The target is DNA polymerase subunit beta from Bacteroidales.

Target sequence: MKTREEYIALITSHAEELQNTFGITSLRLFGSVARNQHHEGSDVDIYVEMPPKFFLVVRLKVYLEALLGCPVDIIRKHQHLNPFLLKEIEKDGIEVIANRNER

Starting nanobody, numbered sequentially along the chain: QVQLVESGGGLVQPGGSLRLSCAASGFTLRPGGEYGMGWFRQAPGQGLEAVAAIQLSSGSTYYADSVKGRFTISRDNSKNTLYLQMNSLRAEDTAVYYCAAFIIDLGYNYRLNIYWGQGTLVTVSS

Every structure and effect on binding described here came from computation, not experiment.

The first design put glutamate in place of the binder's Phe102 and arginine in place of Asn109, both in CDR3. Phe102 had rested against target Phe54 and Val58, and Asn109 against target Leu85. We'd expect this variant to bind far more weakly than the start, which remained the reference. No reliable pose emerged; a charge facing that hydrophobic helix was a plausible cause.

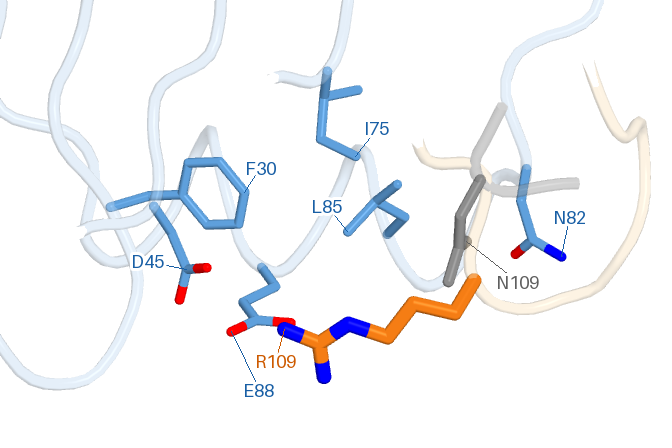
Arginine (orange) in place of Asn109 (gray), with target residues including Asn82 and Leu85 in blue. Dashes in these pictures mark polar contacts in a single prediction; some don't hold up in repeat predictions, and the text doesn't count them.

Next came histidine in place of Tyr35 in CDR1 and leucine in place of Gln55 in CDR2. Tyr35 had grazed target Phe54, while Gln55 lay against target Phe54 and Phe55. The prediction: binding held steady, and the reference was kept. His35 made no lasting contact and Leu55 met both rings, suggesting that the glutamine's amide was dispensable.

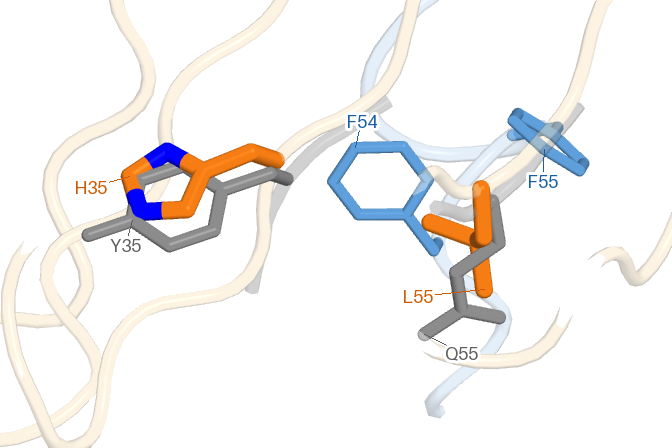
Leucine in place of Gln55 and histidine in place of Tyr35, with target Phe54 and Phe55.

Alanine in place of Gly36 was paired with proline in place of Tyr110. The CDR1 glycine had skimmed target Phe54, and the CDR3 tyrosine had leaned on target His78. In terms of predicted binding, this was a step backward. Ala36 reached target Phe54 and Phe55, but Pro110 only brushed target Ile75, and binder Gln55, Arg111 and Leu112 lost some packing. Either crowding at 36 or the missing ring could have been responsible.

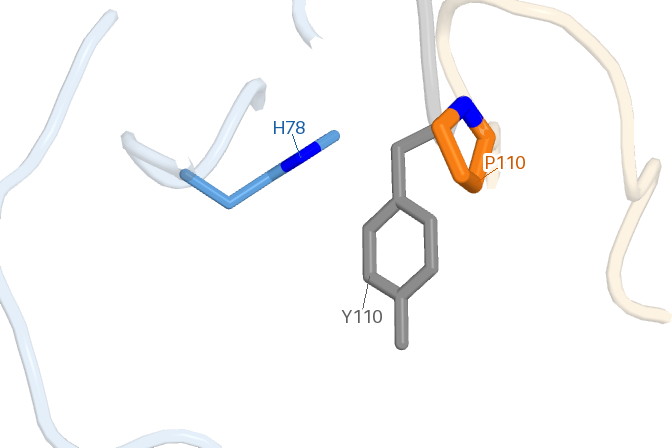
Proline in place of Tyr110, with target His78.

Another design had methionine in place of Tyr35, at the edge of target Phe54, and arginine in place of Leu112, a CDR3 residue nestled against target Val57, Val58 and Lys61. This variant was predicted to bind worse. Met35 had no stable contact, and Arg112 retained only Val57. Arginine probably suited the valines and neighboring positive lysine poorly.

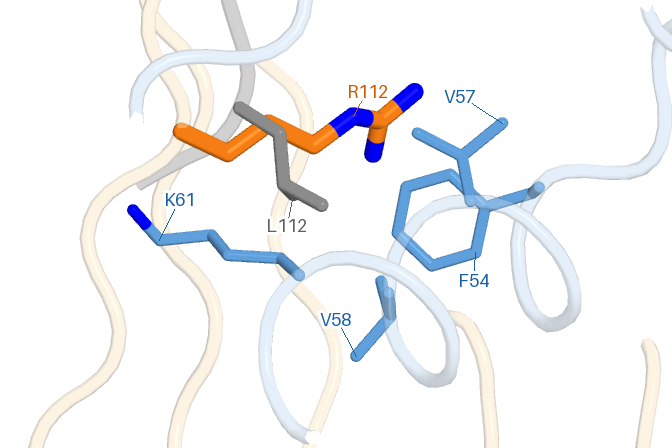
Arginine in place of Leu112, with target Val57, Val58 and Lys61.

Aspartate then went in place of both Tyr62 and Leu112. Tyr62, in CDR2, had covered target Phe55 and Arg59, and Leu112 target Val57, Val58 and Lys61. As a result, computed affinity was lost. Asp62 formed a salt bridge with Arg59 and Asp112 a backbone hydrogen bond to Lys61, but position 112 let go of both valines. The polar gains apparently did not repay the lost packing.

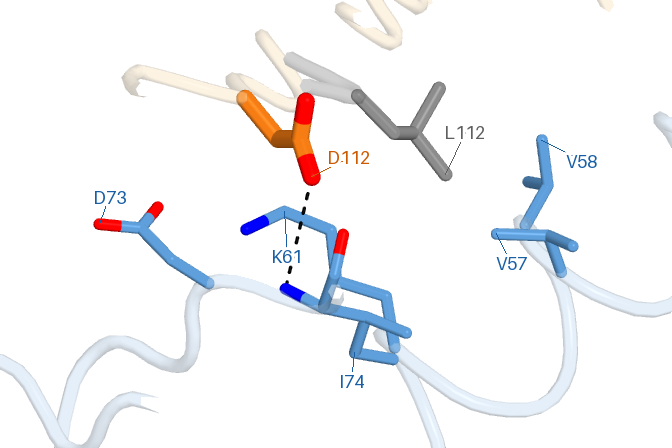
Aspartate in place of Leu112, with target Val57, Val58 and Lys61.

Histidine in place of Phe102, the ring on target Phe54 and Val58, came with phenylalanine in place of Arg111, which had touched target Ile75 and paired with target Asp73. With these introduced, modelled affinity fell sharply. No dependable pose was available to explain why, though histidine may have been too polar for that patch.

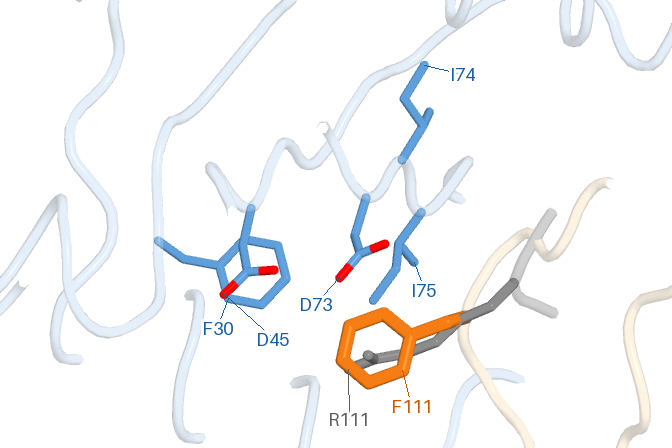
Phenylalanine in place of Arg111, with target Asp73, Ile74 and Ile75.

The next CDR3 pair was leucine in place of Tyr108 and glutamate in place of Ile114. Tyr108 had shared a backbone hydrogen bond with target Asn82, and Ile114 had lain along target Lys61. Here we'd expect much weaker binding than the reference's. Leu108 lacked the hydrogen bond, and binder Trp116 came off target Val62. Glu114 made a salt bridge with Lys61 but sat near target Glu65, where repulsion may have offset that gain.

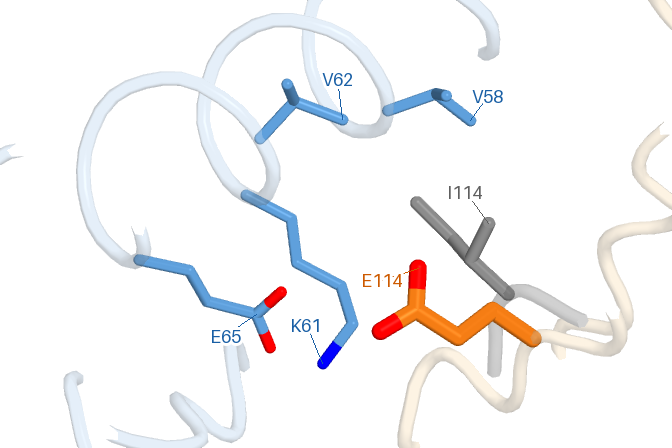
Glutamate in place of Ile114, with target Lys61, Val62 and Glu65.

In CDR2, tryptophan went in place of both Ala53 and Tyr62. Each had contacted target Phe55, and Tyr62 also target Arg59. The computed result: binding deteriorated. Both tryptophans kept those partners and Trp53 added target Val58, while binder Arg111 left target Ile75. These contacts did not clearly explain the decline.

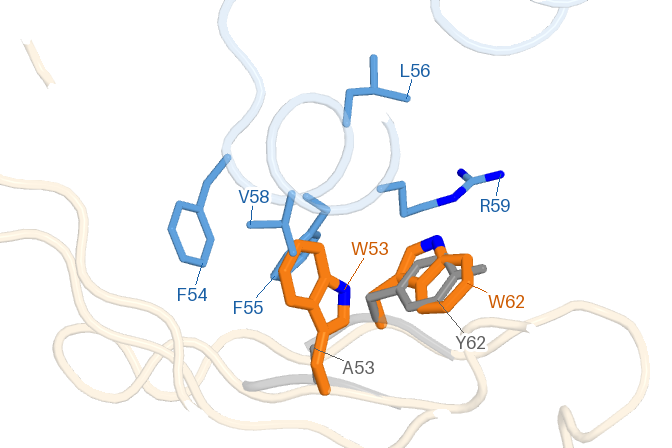
Tryptophan in place of Tyr62 and Ala53, with target Phe55, Val58 and Arg59.

Isoleucine in place of Gln55 was combined with leucine in place of Phe102. Both old residues had touched target Phe54, along with target Phe55 and Val58, respectively. For predicted binding, this was a large step backward, and no pose could be trusted. Since leucine is also hydrophobic, the ring's shape may have mattered, although Ile55 could have contributed.

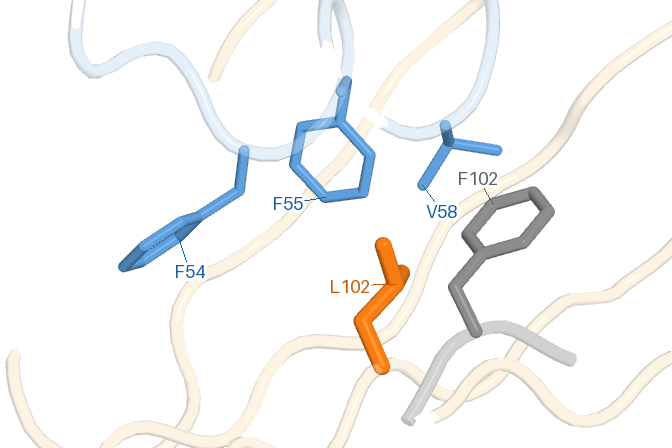
Leucine in place of Phe102, with target Phe54, Phe55 and Val58.

Then came tryptophan in place of Ile54, a CDR2 residue scarcely touching target Phe55, and glutamate in place of Ile104, a CDR3 residue against target Phe54. This variant was predicted to bind better and became the reference. Trp54 had no persistent contact, and Glu104 stayed against Phe54. Binder Phe40, Ala50 and Phe102 gained contact with Phe55, while binder Arg111 lost its salt bridge to target Asp73. The benefit may have come from the interface resettling, but neither substitution was tested alone.

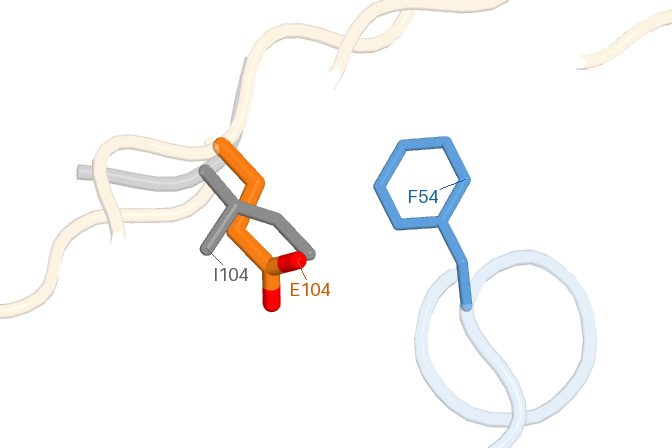
Glutamate in place of Ile104, with target Phe54.

On that background, tyrosine went in place of Gly36, just within reach of target Phe54, and leucine in place of Tyr110, now against target Ile75. As a result, much of the predicted affinity was lost. The model gave no convincing pose; perhaps position 36 had no room for a ring, or 110 needed one.

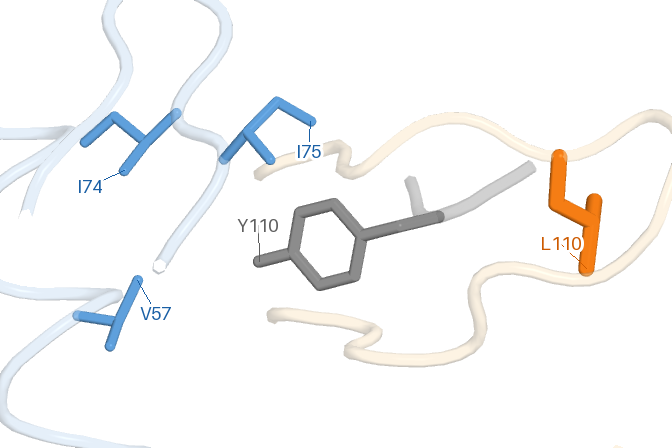
Leucine in place of Tyr110, overlaid on the earlier pose, with target Val57, Ile74 and Ile75.

Leucine in place of Phe102 and phenylalanine in place of Leu112 swapped two side chains. Phe102 had been touching target Phe54, Phe55 and Val58, and Leu112 target Val57, Val58 and Lys61. With the swap introduced, computed affinity fell steeply. The pose shifted: Leu102 met Phe54 and Val57, Phe112 moved to target Ile75 and Arg76, and binder Phe40 and Leu48 left target Val62. Shape at each position seemed to matter beyond overall hydrophobicity.

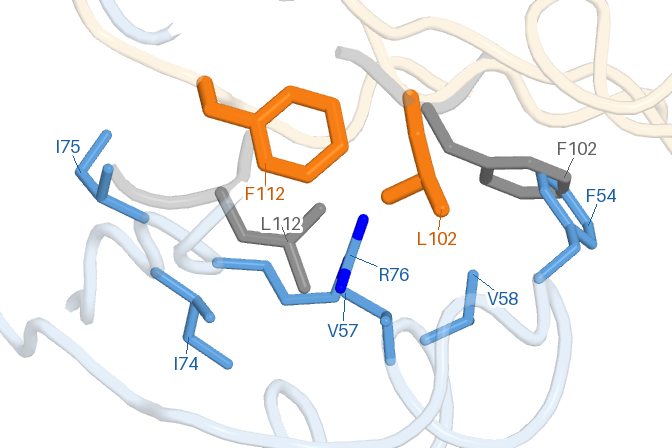
Phenylalanine in place of Leu112 and leucine in place of Phe102, with the old binder overlaid on the new pose beside target Phe54, Val57, Ile75 and Arg76.

Isoleucine returned in place of Trp54, which had no steady partner, alongside proline in place of Tyr108, which had touched target Asn82 and Pro83 and hydrogen-bonded to the former. We'd expect stronger binding from this design, and it became the reference. Ile54 grazed target Phe55, and Pro108 bonded backbone to backbone with Asn82. Binder Gly107 gained a backbone hydrogen bond to target His78, and binder Glu104 a salt bridge with target Arg76. Proline may have held CDR3 in a favorable shape, though the reversion could also have helped.

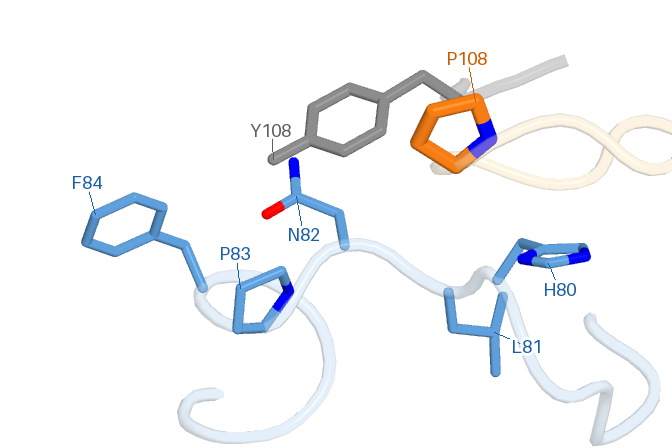
Proline in place of Tyr108, with target Leu81, Asn82 and Pro83.

Leucine in place of Glu104 accompanied tyrosine in place of Ile114. Glu104 had engaged target Phe54 and Arg76, and Ile114 target Lys61. The prediction: binding deteriorated severely, with no credible pose. Leucine could not keep the salt bridge, and tyrosine may have been too bulky at 114.

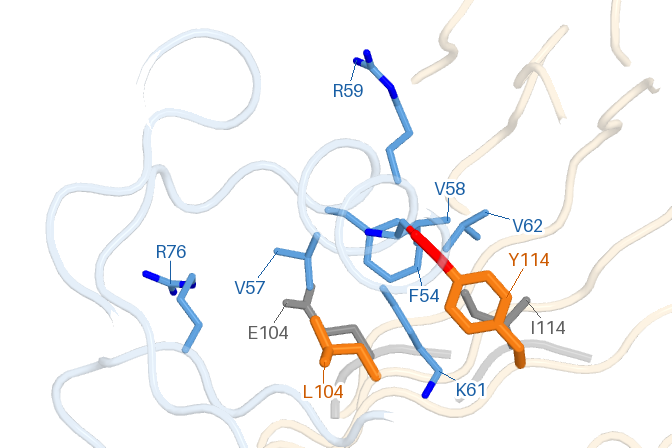
Tyrosine in place of Ile114 and leucine in place of Glu104, with target Phe54, Lys61 and Arg76.

Aspartate went in place of Gly36, close to target Phe54, and glutamate in place of Leu112, still on target Val57, Val58 and Lys61. In terms of modelled binding, this was a major setback. The pose was unresolved, but burying carboxylates against hydrophobic side chains was a likely cost.

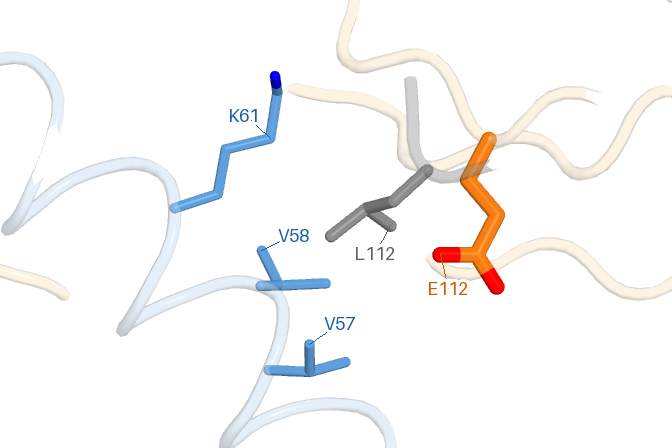
Glutamate in place of Leu112, overlaid on the earlier pose, with target Val57, Val58 and Lys61.

Asparagine in place of Pro108 came with phenylalanine in place of Tyr110. Pro108 had held target Asn82, while Tyr110 had spread across target Ile74, Ile75, Arg76 and His78. The variant was predicted to bind worse. Asn108 made no lasting contact, Phe110 kept only His78, and the polar links from binder Glu104 and Gly107 disappeared. Binder Asn109 picked up Asn82 instead, suggesting that the loop had rearranged.

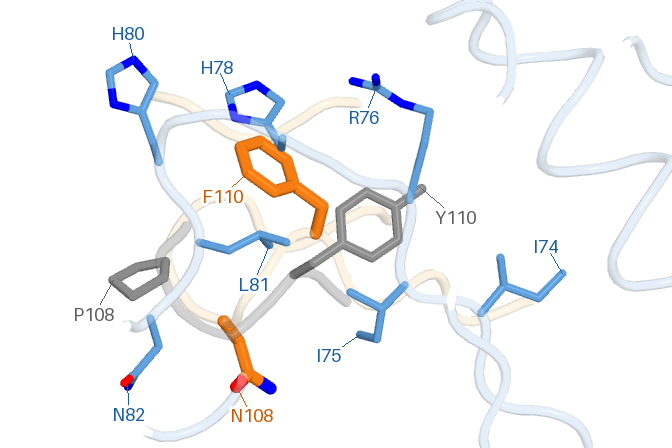
Phenylalanine in place of Tyr110 and asparagine in place of Pro108, with target Ile75, Arg76, His78 and Asn82.

Also in CDR3, arginine went in place of Leu106, which had brushed target Arg76, His78 and His80, and tyrosine in place of Asn113, which had no regular partner. Predicted affinity was neither gained nor lost, so the reference stood. Tyr113 stayed unengaged. Arg106 made a backbone hydrogen bond to His78 but brought positive charge near Arg76, effects that may have cancelled.

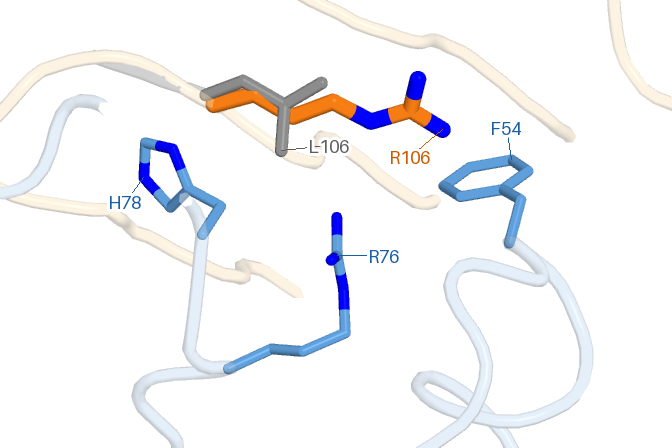
Arginine in place of Leu106, with target Phe54, Arg76 and His78.

Arginine in place of Glu34, a CDR1 residue against target Phe54, was paired with glutamine in place of Ala53, against target Phe55. With these introduced, predicted affinity rose, and both were kept. Gln53 lay against target Phe55 and Arg59, hydrogen-bonding to Arg59 and to the Phe55 backbone. Arg34 still touched Phe54 but approached the like charge of target Arg76. Glutamine therefore looked the likelier contributor, though it was never tested alone.

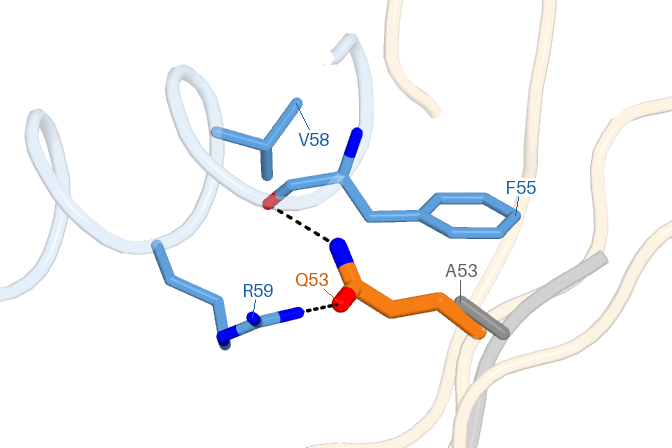
Glutamine in place of Ala53, with target Phe55, Val58 and Arg59.

That design was the best overall, predicted to bind far better than the start and with a confidently modelled interface. It differed from the start by Arg34, Gln53, Glu104 and Pro108.

Final sequence: QVQLVESGGGLVQPGGSLRLSCAASGFTLRPGGRYGMGWFRQAPGQGLEAVAQIQLSSGSTYYADSVKGRFTISRDNSKNTLYLQMNSLRAEDTAVYYCAAFIEDLGPNYRLNIYWGQGTLVTVSS

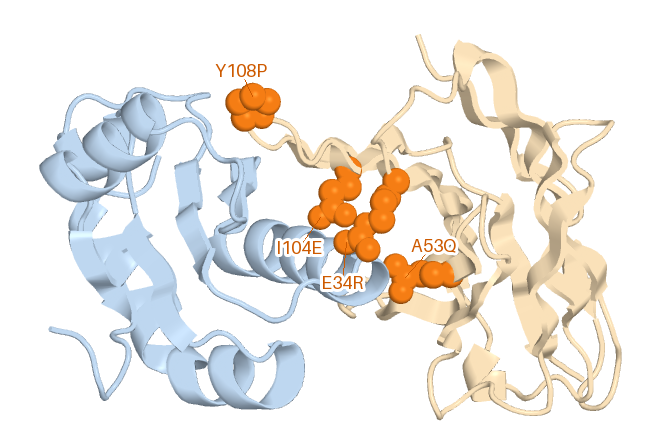
The final complex, with the target pale blue, the binder pale orange and side chains differing from the start as orange spheres.

Overall, the predictions favored a well-fitted hydrophobic surface against the target helix running through Phe54, Val58 and Val62. On the binder, that meant an aromatic Phe102 and aliphatic Leu112 and Ile114, backed by framework Phe40, Leu48 and Trp116. Around this core they favored tyrosine at 62 and a hydrogen-bonding glutamine at 53 for target Phe55 and Arg59, an acid at 104 for target Arg76, proline at 108 beside target Asn82, and tyrosine at 110 along the target strand. Binder positions 35, 55, 106 and 113 each tolerated a substitution.

Bearing in mind that substitutions came in pairs, the predictions argued against replacing Phe102 or Tyr110, enlarging Gly36, or putting charge at 112 or 114, even where a salt bridge was available.